A glutamate on a helix is the landmark of this site: in the starting model, one loop of the binder gathers around it. The target is a bacterial GIY-YIG nuclease family protein, a family best known for enzymes that cut DNA, and the binder is a nanobody. Every structure and every outcome below is computed, not measured, so each is a prediction about binding and not a laboratory result.

Target sequence: MVWCLYVVRTIDRHLYAGVSTDVERRFAEHLRQGPKAARYLRAHQPAALVFSQEIGSRSLALKVEYRFKQLTRPQKERIVRAGQLCFDEESGRIEVPMC
Starting binder: DVQLVESGGGLVQAGGSLRVSCAASGRESSAILTGWFRQAPGKEREFVAAISKSGYIIYYADSVKGRFTISRDSAKNTVYLQMNSLKPEDTAVYYCAASRSLFITPELSEDDFDYWGQGTQVTVSS

A model of the two together, with the target as the first chain:
């Protein structure tokens, strides 16, 4: 089962990152803003799914998510604009500059 | 990048049906939303329909609801627009478009899409 990193942009222009095996279903849950939606996205209304990429195992996807959250906002925006990220398959560290 | 190639346009009588296709190649995996716009002579390009990468989310413009169906064949990286009950006002160049973002709003505009095909002419005679 392949885990993906995905990024949601909110109406107030914040970025939210998460991981899922079914990104579009997860995004639809966030859009409803019910009990299944992430707490952050219940407070900050989702506007768009702006990034989705298959990563691999759950463990690797969680590592990549952690590293993504540590990036600066300009770095996150560059990844979103590029539509892809490159990462180390063992550590989950995201490659800079972008691939 | 993503290359989009439309096909299937042509001439059809009012009340008829036509299916147009959009084949994607290149980095099509970065496109999260694929859809169709159309432009009649002297008019602005307008949104018609869109489908998400997995097919879970589908949107139609009000003017085509109930008459047009968008679908995809993931194995062929191809999106289809089945147009039924065609009217002369459906006459336009139909453009395939793709976006790296999935917007779930009826107010989709051409600025929301990153990649465009060359267009295919659909002509509906009375």
């Amino acid at each position: 089962m392949v885990w993906c990193l995905y990024v949601v942009r909110t109406i107030d222009r914040h970025l939210y990152a998460g991981v899922s095996t079914d990104v579009e279903r997860r995004f639809a849950e966030h859009l409803r803003q019910g009990p299944k939606a992430a707490r952050y996205l219940r407070a900050h209304q989702p506007a768009a799914l702006v990034f989705s990429q298959e990563i691999g195992s759950r463990s690797l996807a969680l590592k990549v998510e952690y590293r993504f959250k540590q990036l600066t906002r300009p770095q996150k925006e560059r990844i979103v604009r590029a539509g892809q990220l490159c990462f180390d398959e063992e550590s989950g560290r995201i490659e800079v500059p972008m691939c | 990048d993503v290359q989009l190639v439309e096909s299937g346009g042509g001439l059809v009588q009012a009340g008829g049906s036509l299916r147009v296709s959009c084949a994607a190649s290149g980095r099509e995996s970065s496109a999260i939303l694929t859809g169709w716009f159309r432009q009649a002579p002297g008019k602005e390009r307008e949104f018609v329909a869109a489908i998400s990468k997995s097919g879970y989310i589908i949107y139609y413009a009000d003017s085509v609801k109930g008459r047009f169906t968008i679908s995809r064949d993931s194995a062929k990286n191809t999106v289809y627009l089945q147009m039924n009950s065609l009217k002369p006002e459906d006459t336009a160049v139909y453009y395939c478009a793709a976006s790296r973002s999935l917007f779930i709003t009826p107010e989709l505009s051409e600025d929301d899409f990153d990649y465009w095909g060359q267009g295919t002419q659909v002509t509906v005679s009375s």

Numbering is sequential along each chain. The landmark is target Glu24. The binder's CDR2 hydrogen-bonds to it through Ser52, Lys53 and Ser54, while CDR3 lays Leu102 and Ile104 on target Phe27 and neighboring hydrophobic residues. CDR1 adds Ile32, packed on target Leu49 and Phe51. Each question below changes the template, meaning the best design so far.

Q: Binder Tyr56, in CDR2, packs on target Glu24, Arg25 and Ala28. What does the substitution Y56R do?

A: The variant is expected to be a stronger binder, and Arg56 joins the template. It forms a salt bridge with target Asp22. The likely reason is charge: a positive side chain suits this acidic patch better than a neutral ring.

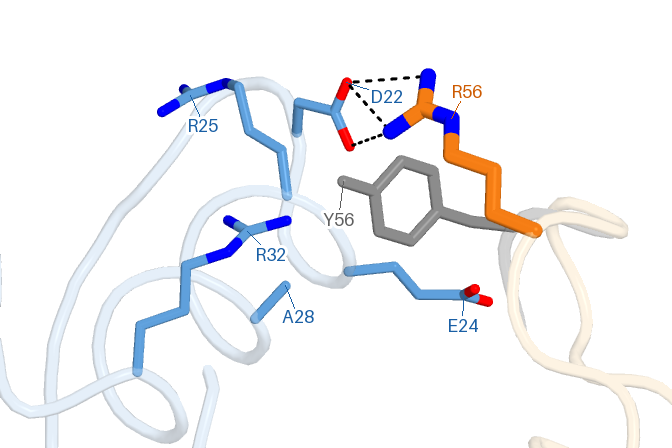
Y56R, with the old side chain in gray, the new one in orange and target residues, including Asp22, Glu24 and Arg25, in blue. Only one of the repeated predictions is pictured each time, with dashes for its possible hydrogen bonds; the text counts only contacts that most of the models share.

Q: Next comes S52K/R100W. Binder Ser52 hydrogen-bonds to target Glu24, and in CDR3 the Arg100 side chain hydrogen-bonds to the backbone of target Arg81. Can both be replaced?

A: By the model, this variant is much less likely to bind, and the template stays put. Neither new side chain settles into a reliable position, so the contacts cannot explain the result or say which substitution does the harm.

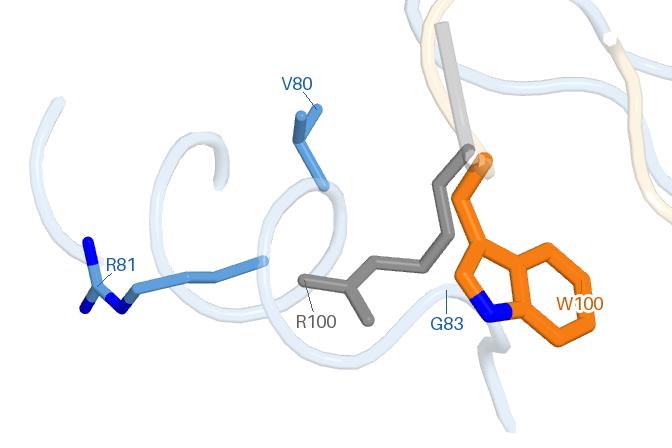
R100W, laid onto the earlier design's pose, near target Val80, Arg81 and Gly83.

Q: S52T keeps a hydroxyl at position 52 and adds a methyl group. Is that a safe exchange for the serine that hydrogen-bonds to target Glu24?

A: Weaker binding is predicted, so Ser52 remains. The model gives no trustworthy placement for Thr52, and the contacts leave the cause open.

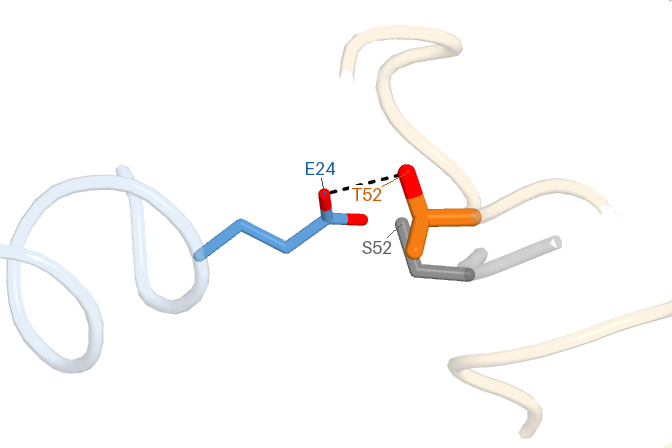
S52T beside target Glu24.

Q: Arg100 still hydrogen-bonds to the backbone of target Arg81. What happens with R100L?

A: This variant is expected to be a weaker binder and is set aside. Leu100 makes only light contact with residues around target Val50 and Arg81, and binder Leu102 no longer packs on Glu24. A plausible reason is polarity: leucine's side chain cannot form the hydrogen bond that arginine made.

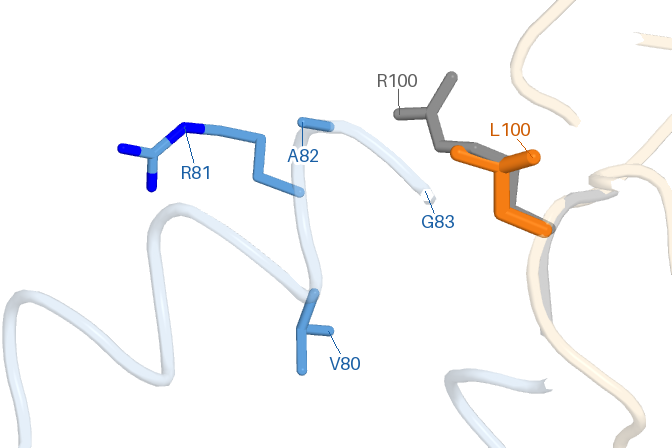
R100L near target Val80, Arg81, Ala82 and Gly83.

Q: Binder Leu102 packs on target Glu24, Phe27 and Leu49, and its backbone pairs with that of Leu49. Does the smaller L102V serve as well?

A: The model rates it less likely to bind, and Leu102 stays. No dependable pose emerges for Val102. Size may matter, since valine offers less hydrophobic surface.

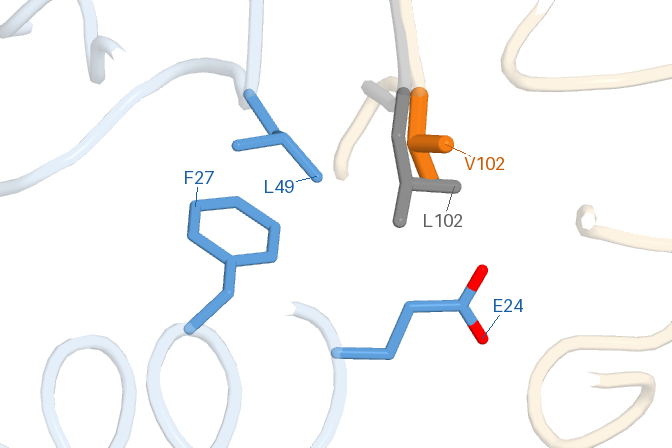
L102V with target Glu24, Phe27 and Leu49.

Q: Binder Ser54 hydrogen-bonds to target Glu24 through both backbone and side chain, and packs on it. What follows from S54Y?

A: A stronger binder is expected, and Tyr54 enters the template. The backbone bond to Glu24 persists, while the tyrosine packs on Glu24 and target Ser52 and hydrogen-bonds to that serine. Some CDR3 packing is lost, but Ser30, Ile32 and Lys53 gain contacts. Tyrosine probably helps by pairing a broad aromatic surface with a polar group.

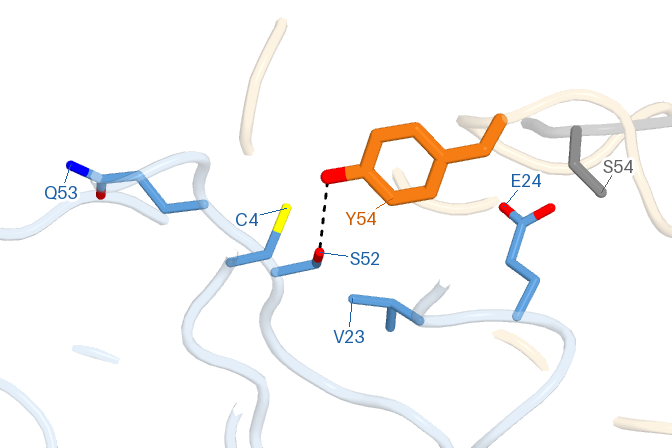
S54Y near target Val23, Glu24 and Ser52.

Q: Binder Ser29, in CDR1, only grazes target Ser52, Gly83 and Gln84. Would the larger, greasier side chain of S29L find more to hold?

A: It is predicted to bind less well, and the template is unchanged. Leu29 still only skims Ser52 and Gly83, and neighboring Ser30 loses its packing on Gly83. Leucine may simply lack a hydrophobic partner here.

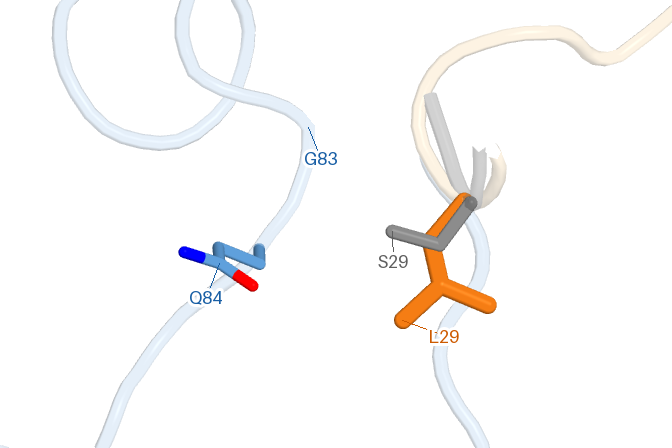
S29L near target Gly83 and Gln84.

Q: S29F/I32L alters CDR1 twice. Ser29 makes only those glancing contacts, whereas Ile32 packs on target Leu49, Val50 and Phe51. How does the pair fare?

A: By the model, this variant is more likely to bind, and both substitutions are carried forward. Yet Phe29 makes no lasting contact with the target, and Leu32 packs on the same three residues as before. The contacts do not account for the gain, nor can it be assigned to either change.

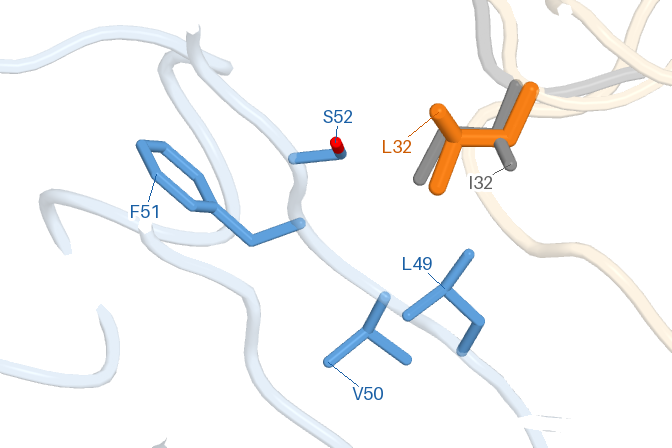
I32L with target Leu49, Val50, Phe51 and Ser52.

Q: Y54S puts serine back in this newer template. Tyr54 packs on target Glu24, hydrogen-bonds to it through its backbone, and hydrogen-bonds to target Ser52. Is the tyrosine still needed?

A: The variant is expected to be a far weaker binder, so Tyr54 stays. Ser54 regains its side-chain bond to Glu24, but the link to target Ser52 goes, as do backbone bonds to Glu24 from Gly55 and Arg56. Serine is probably too small to replace what tyrosine covers.

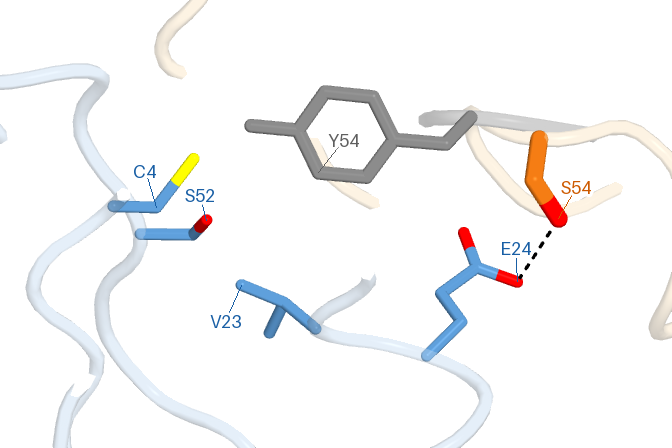
Y54S near target Val23, Glu24 and Ser52.

Q: With Glu24 so close, might a positive charge do better than Tyr54, as in Y54R?

A: Much weaker binding is predicted, and the template holds. Arg54 packs on Glu24, keeps the backbone bond to it and adds a hydrogen bond to the backbone of target Thr21, but loses the one to Ser52. Charge alone seems a poor substitute for tyrosine's aromatic surface.

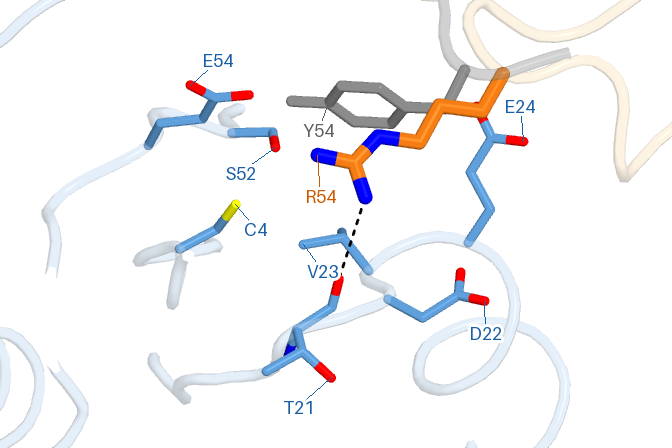
Y54R near target Thr21, Glu24 and Ser52.

Q: Binder Lys53 hydrogen-bonds to target Glu24 through its backbone. Does K53R, which preserves the charge, improve matters?

A: No: the model makes it less likely to bind, and Lys53 is retained. Oddly, contacts increase. Arg53 keeps the backbone bond and adds one to the backbone of target Ser52, while Ile104 gains contacts with target Ala47. Nothing in this picture explains the loss.

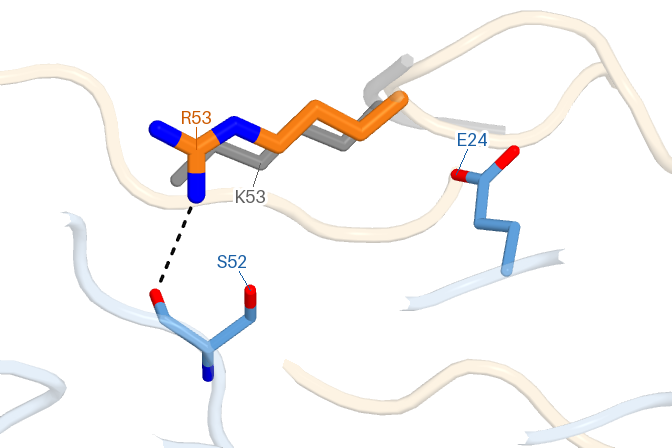
K53R with target Glu24 and Ser52.

Q: In the current template, Arg100 only lightly touches target Leu49, Val50 and Arg81. Is R100H tolerated?

A: This one is expected to be a weaker binder, and arginine stays. His100 brushes the same three residues, so the contacts do not reveal why.

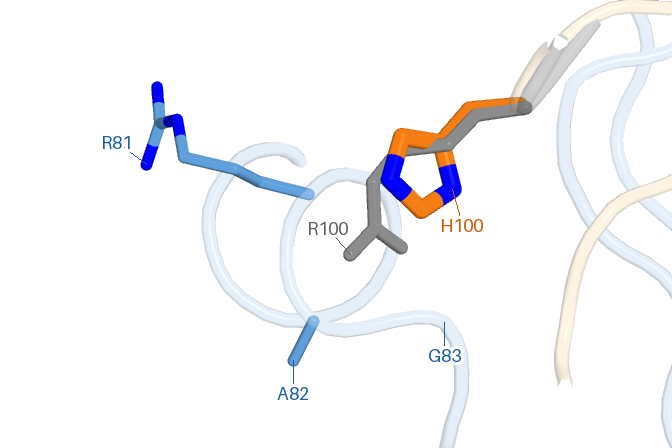
R100H near target Arg81, Ala82 and Gly83.

Q: S52T/I57Y/S101E/I104L makes four changes. Ser52 hydrogen-bonds to target Glu24, Ile57 grazes it, Ser101 lightly touches Ala48, Leu49 and Val50, and Ile104 packs on Phe27 and Leu31. What is the combined effect?

A: The variant is expected to be a stronger binder, and all four substitutions join the template. Thr52 keeps the bond to Glu24, Tyr57 packs on that residue, Glu101 packs on Val50, and Leu104 adds Ala28 to its partners. Tyr54 also reaches target Val23. More packing may contribute, but no single change can claim the gain; S52T alone looked weaker in an earlier template.

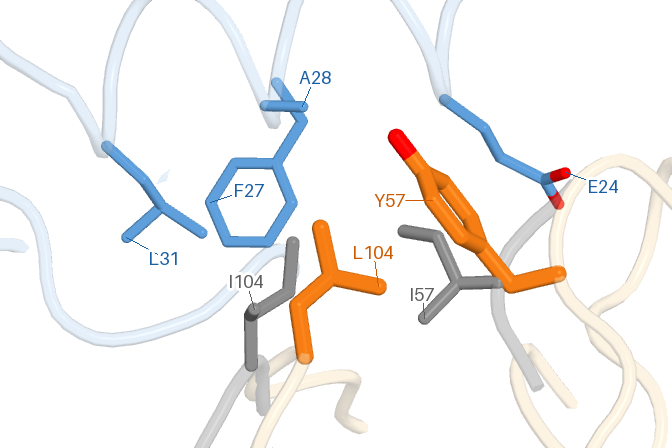
I104L and I57Y near target Glu24, Phe27, Ala28 and Leu31.

Q: L102V returns in this template, where Leu102 packs on target Phe27 and Leu49 and shares a backbone bond with Leu49. Is it tolerated now?

A: Far weaker binding is predicted, and leucine stays. Val102 keeps the backbone bond but loses the packing, while Tyr54 loses Val23 and Phe103 loses Ala47. Valine's smaller side chain is the likely problem.

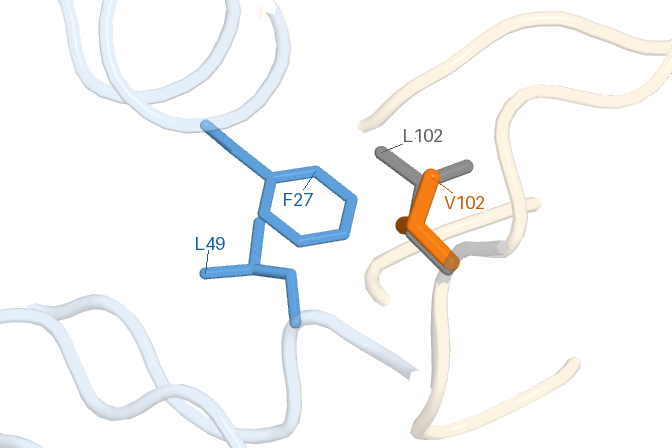
L102V with target Phe27 and Leu49.

Q: Leu32 now packs on target Leu49 and Val50. Would another hydrophobic residue do, as in L32M?

A: By the model, this variant is much less likely to bind, so Leu32 remains. Met32 packs on Leu49, Phe51 and Ser52 but not Val50. Tyr54 loses Val23, and Gly55 loses its backbone bond to Glu24. Being hydrophobic is evidently not enough, though why methionine fares so badly is unclear.

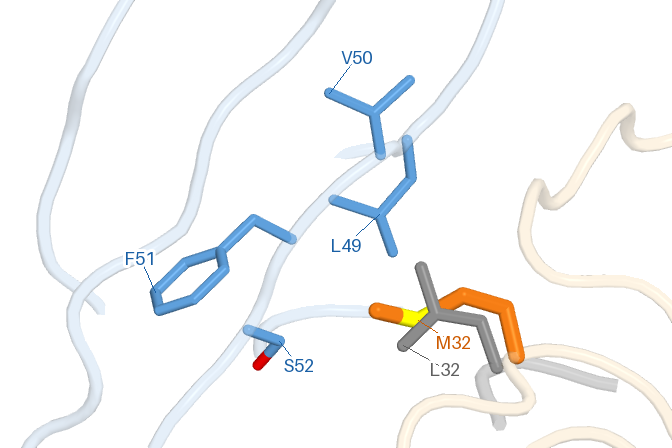
L32M with target Leu49, Val50, Phe51 and Ser52.

Q: S30D/Y54R pairs a CDR1 change with one in CDR2. Ser30 barely meets target Ser52 and Gly83; Tyr54 packs on Val23, Glu24 and Ser52 and hydrogen-bonds to the latter two. What results?

A: A far weaker binder is expected, and neither substitution is kept. Asp30 finds no stable partner. Arg54 gains a salt bridge with target Glu54 and a bond to the backbone of Thr21, but loses Val23 and Ser52. The new charge pairing apparently does not compensate, although the pair cannot apportion blame.

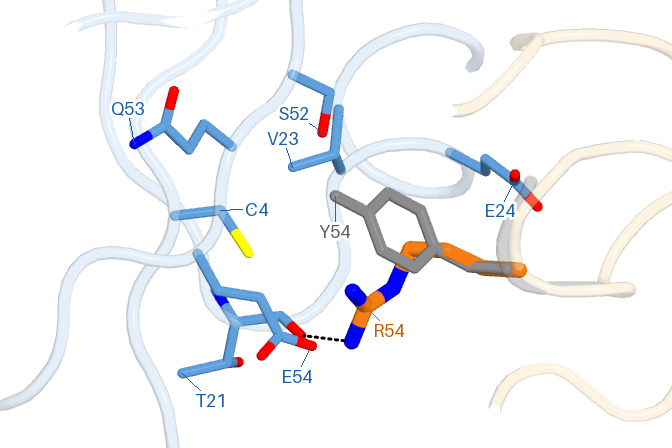
Y54R near target Thr21, Val23, Glu24, Ser52 and Glu54.

Q: What if the side chain at position 32, packed on target Leu49 and Val50, is removed altogether by L32G?

A: Weaker binding is predicted, and the template stands. Gly32 makes no steady contact. Neighboring Ala31 packs on Leu49 and Phe51 instead, but Tyr54 loses Val23. With no side chain, glycine leaves hydrophobic surface unused, which probably costs binding.

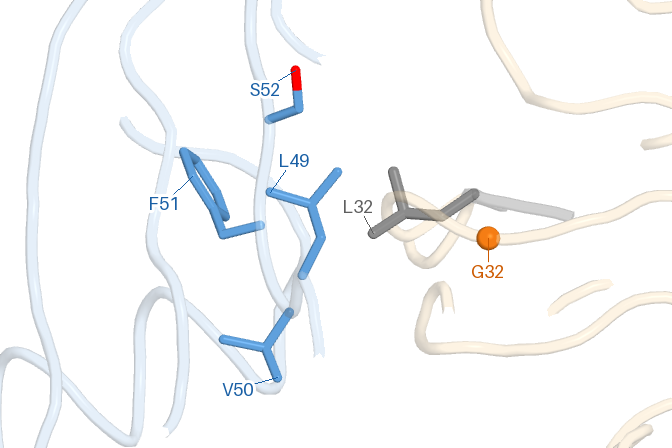
L32G with target Leu49, Val50, Phe51 and Ser52.

The best design overall is therefore the template formed by the four-part variant S52T/I57Y/S101E/I104L. It is predicted to be a far stronger binder than the starting design.

Final binder: DVQLVESGGGLVQAGGSLRVSCAASGREFSALLTGWFRQAPGKEREFVAAITKYGRYIYYADSVKGRFTISRDSAKNTVYLQMNSLKPEDTAVYYCAASRELFLTPELSEDDFDYWGQGTQVTVSS

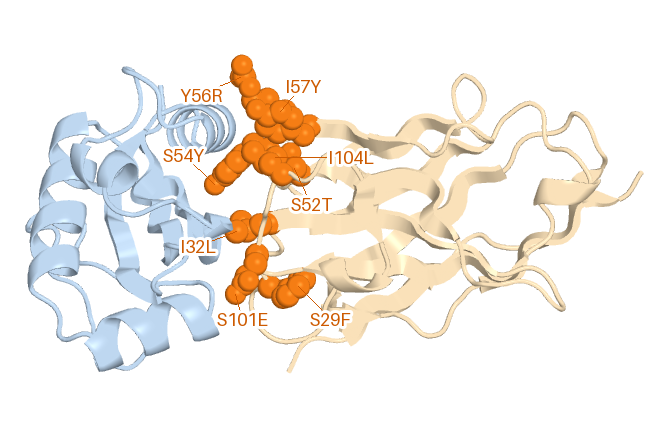
The whole final complex, with the target pale blue, the binder pale orange and the side chains that differ from the start as orange spheres.

What does this target want from a binder? The predictions favor a CDR2 built around target Glu24. Position 54 wants tyrosine, which outperforms serine and, where tested alone, arginine. At 56, arginine beats tyrosine, probably by answering the acidic Asp22. Lysine at 53 is preferred to arginine, for reasons the contacts do not show.

Around this center, hydrophobic fit matters. Position 102 favors leucine over valine in two templates, against target Phe27 and Leu49. Position 32 favors leucine over methionine or glycine; its advantage over isoleucine is untested, because that change came with S29F. Arginine at 100 is favored over leucine and histidine.

Other lessons are looser. Threonine at 52, tyrosine at 57, glutamate at 101 and leucine at 104 succeed together, so their separate worth is unknown. Leucine at 29 looks unhelpful, while phenylalanine there is judged only alongside I32L. The predictions advise against trimming the side chains at 32, 54 and 102, and against assuming that extra contacts or an added charge must mean tighter binding.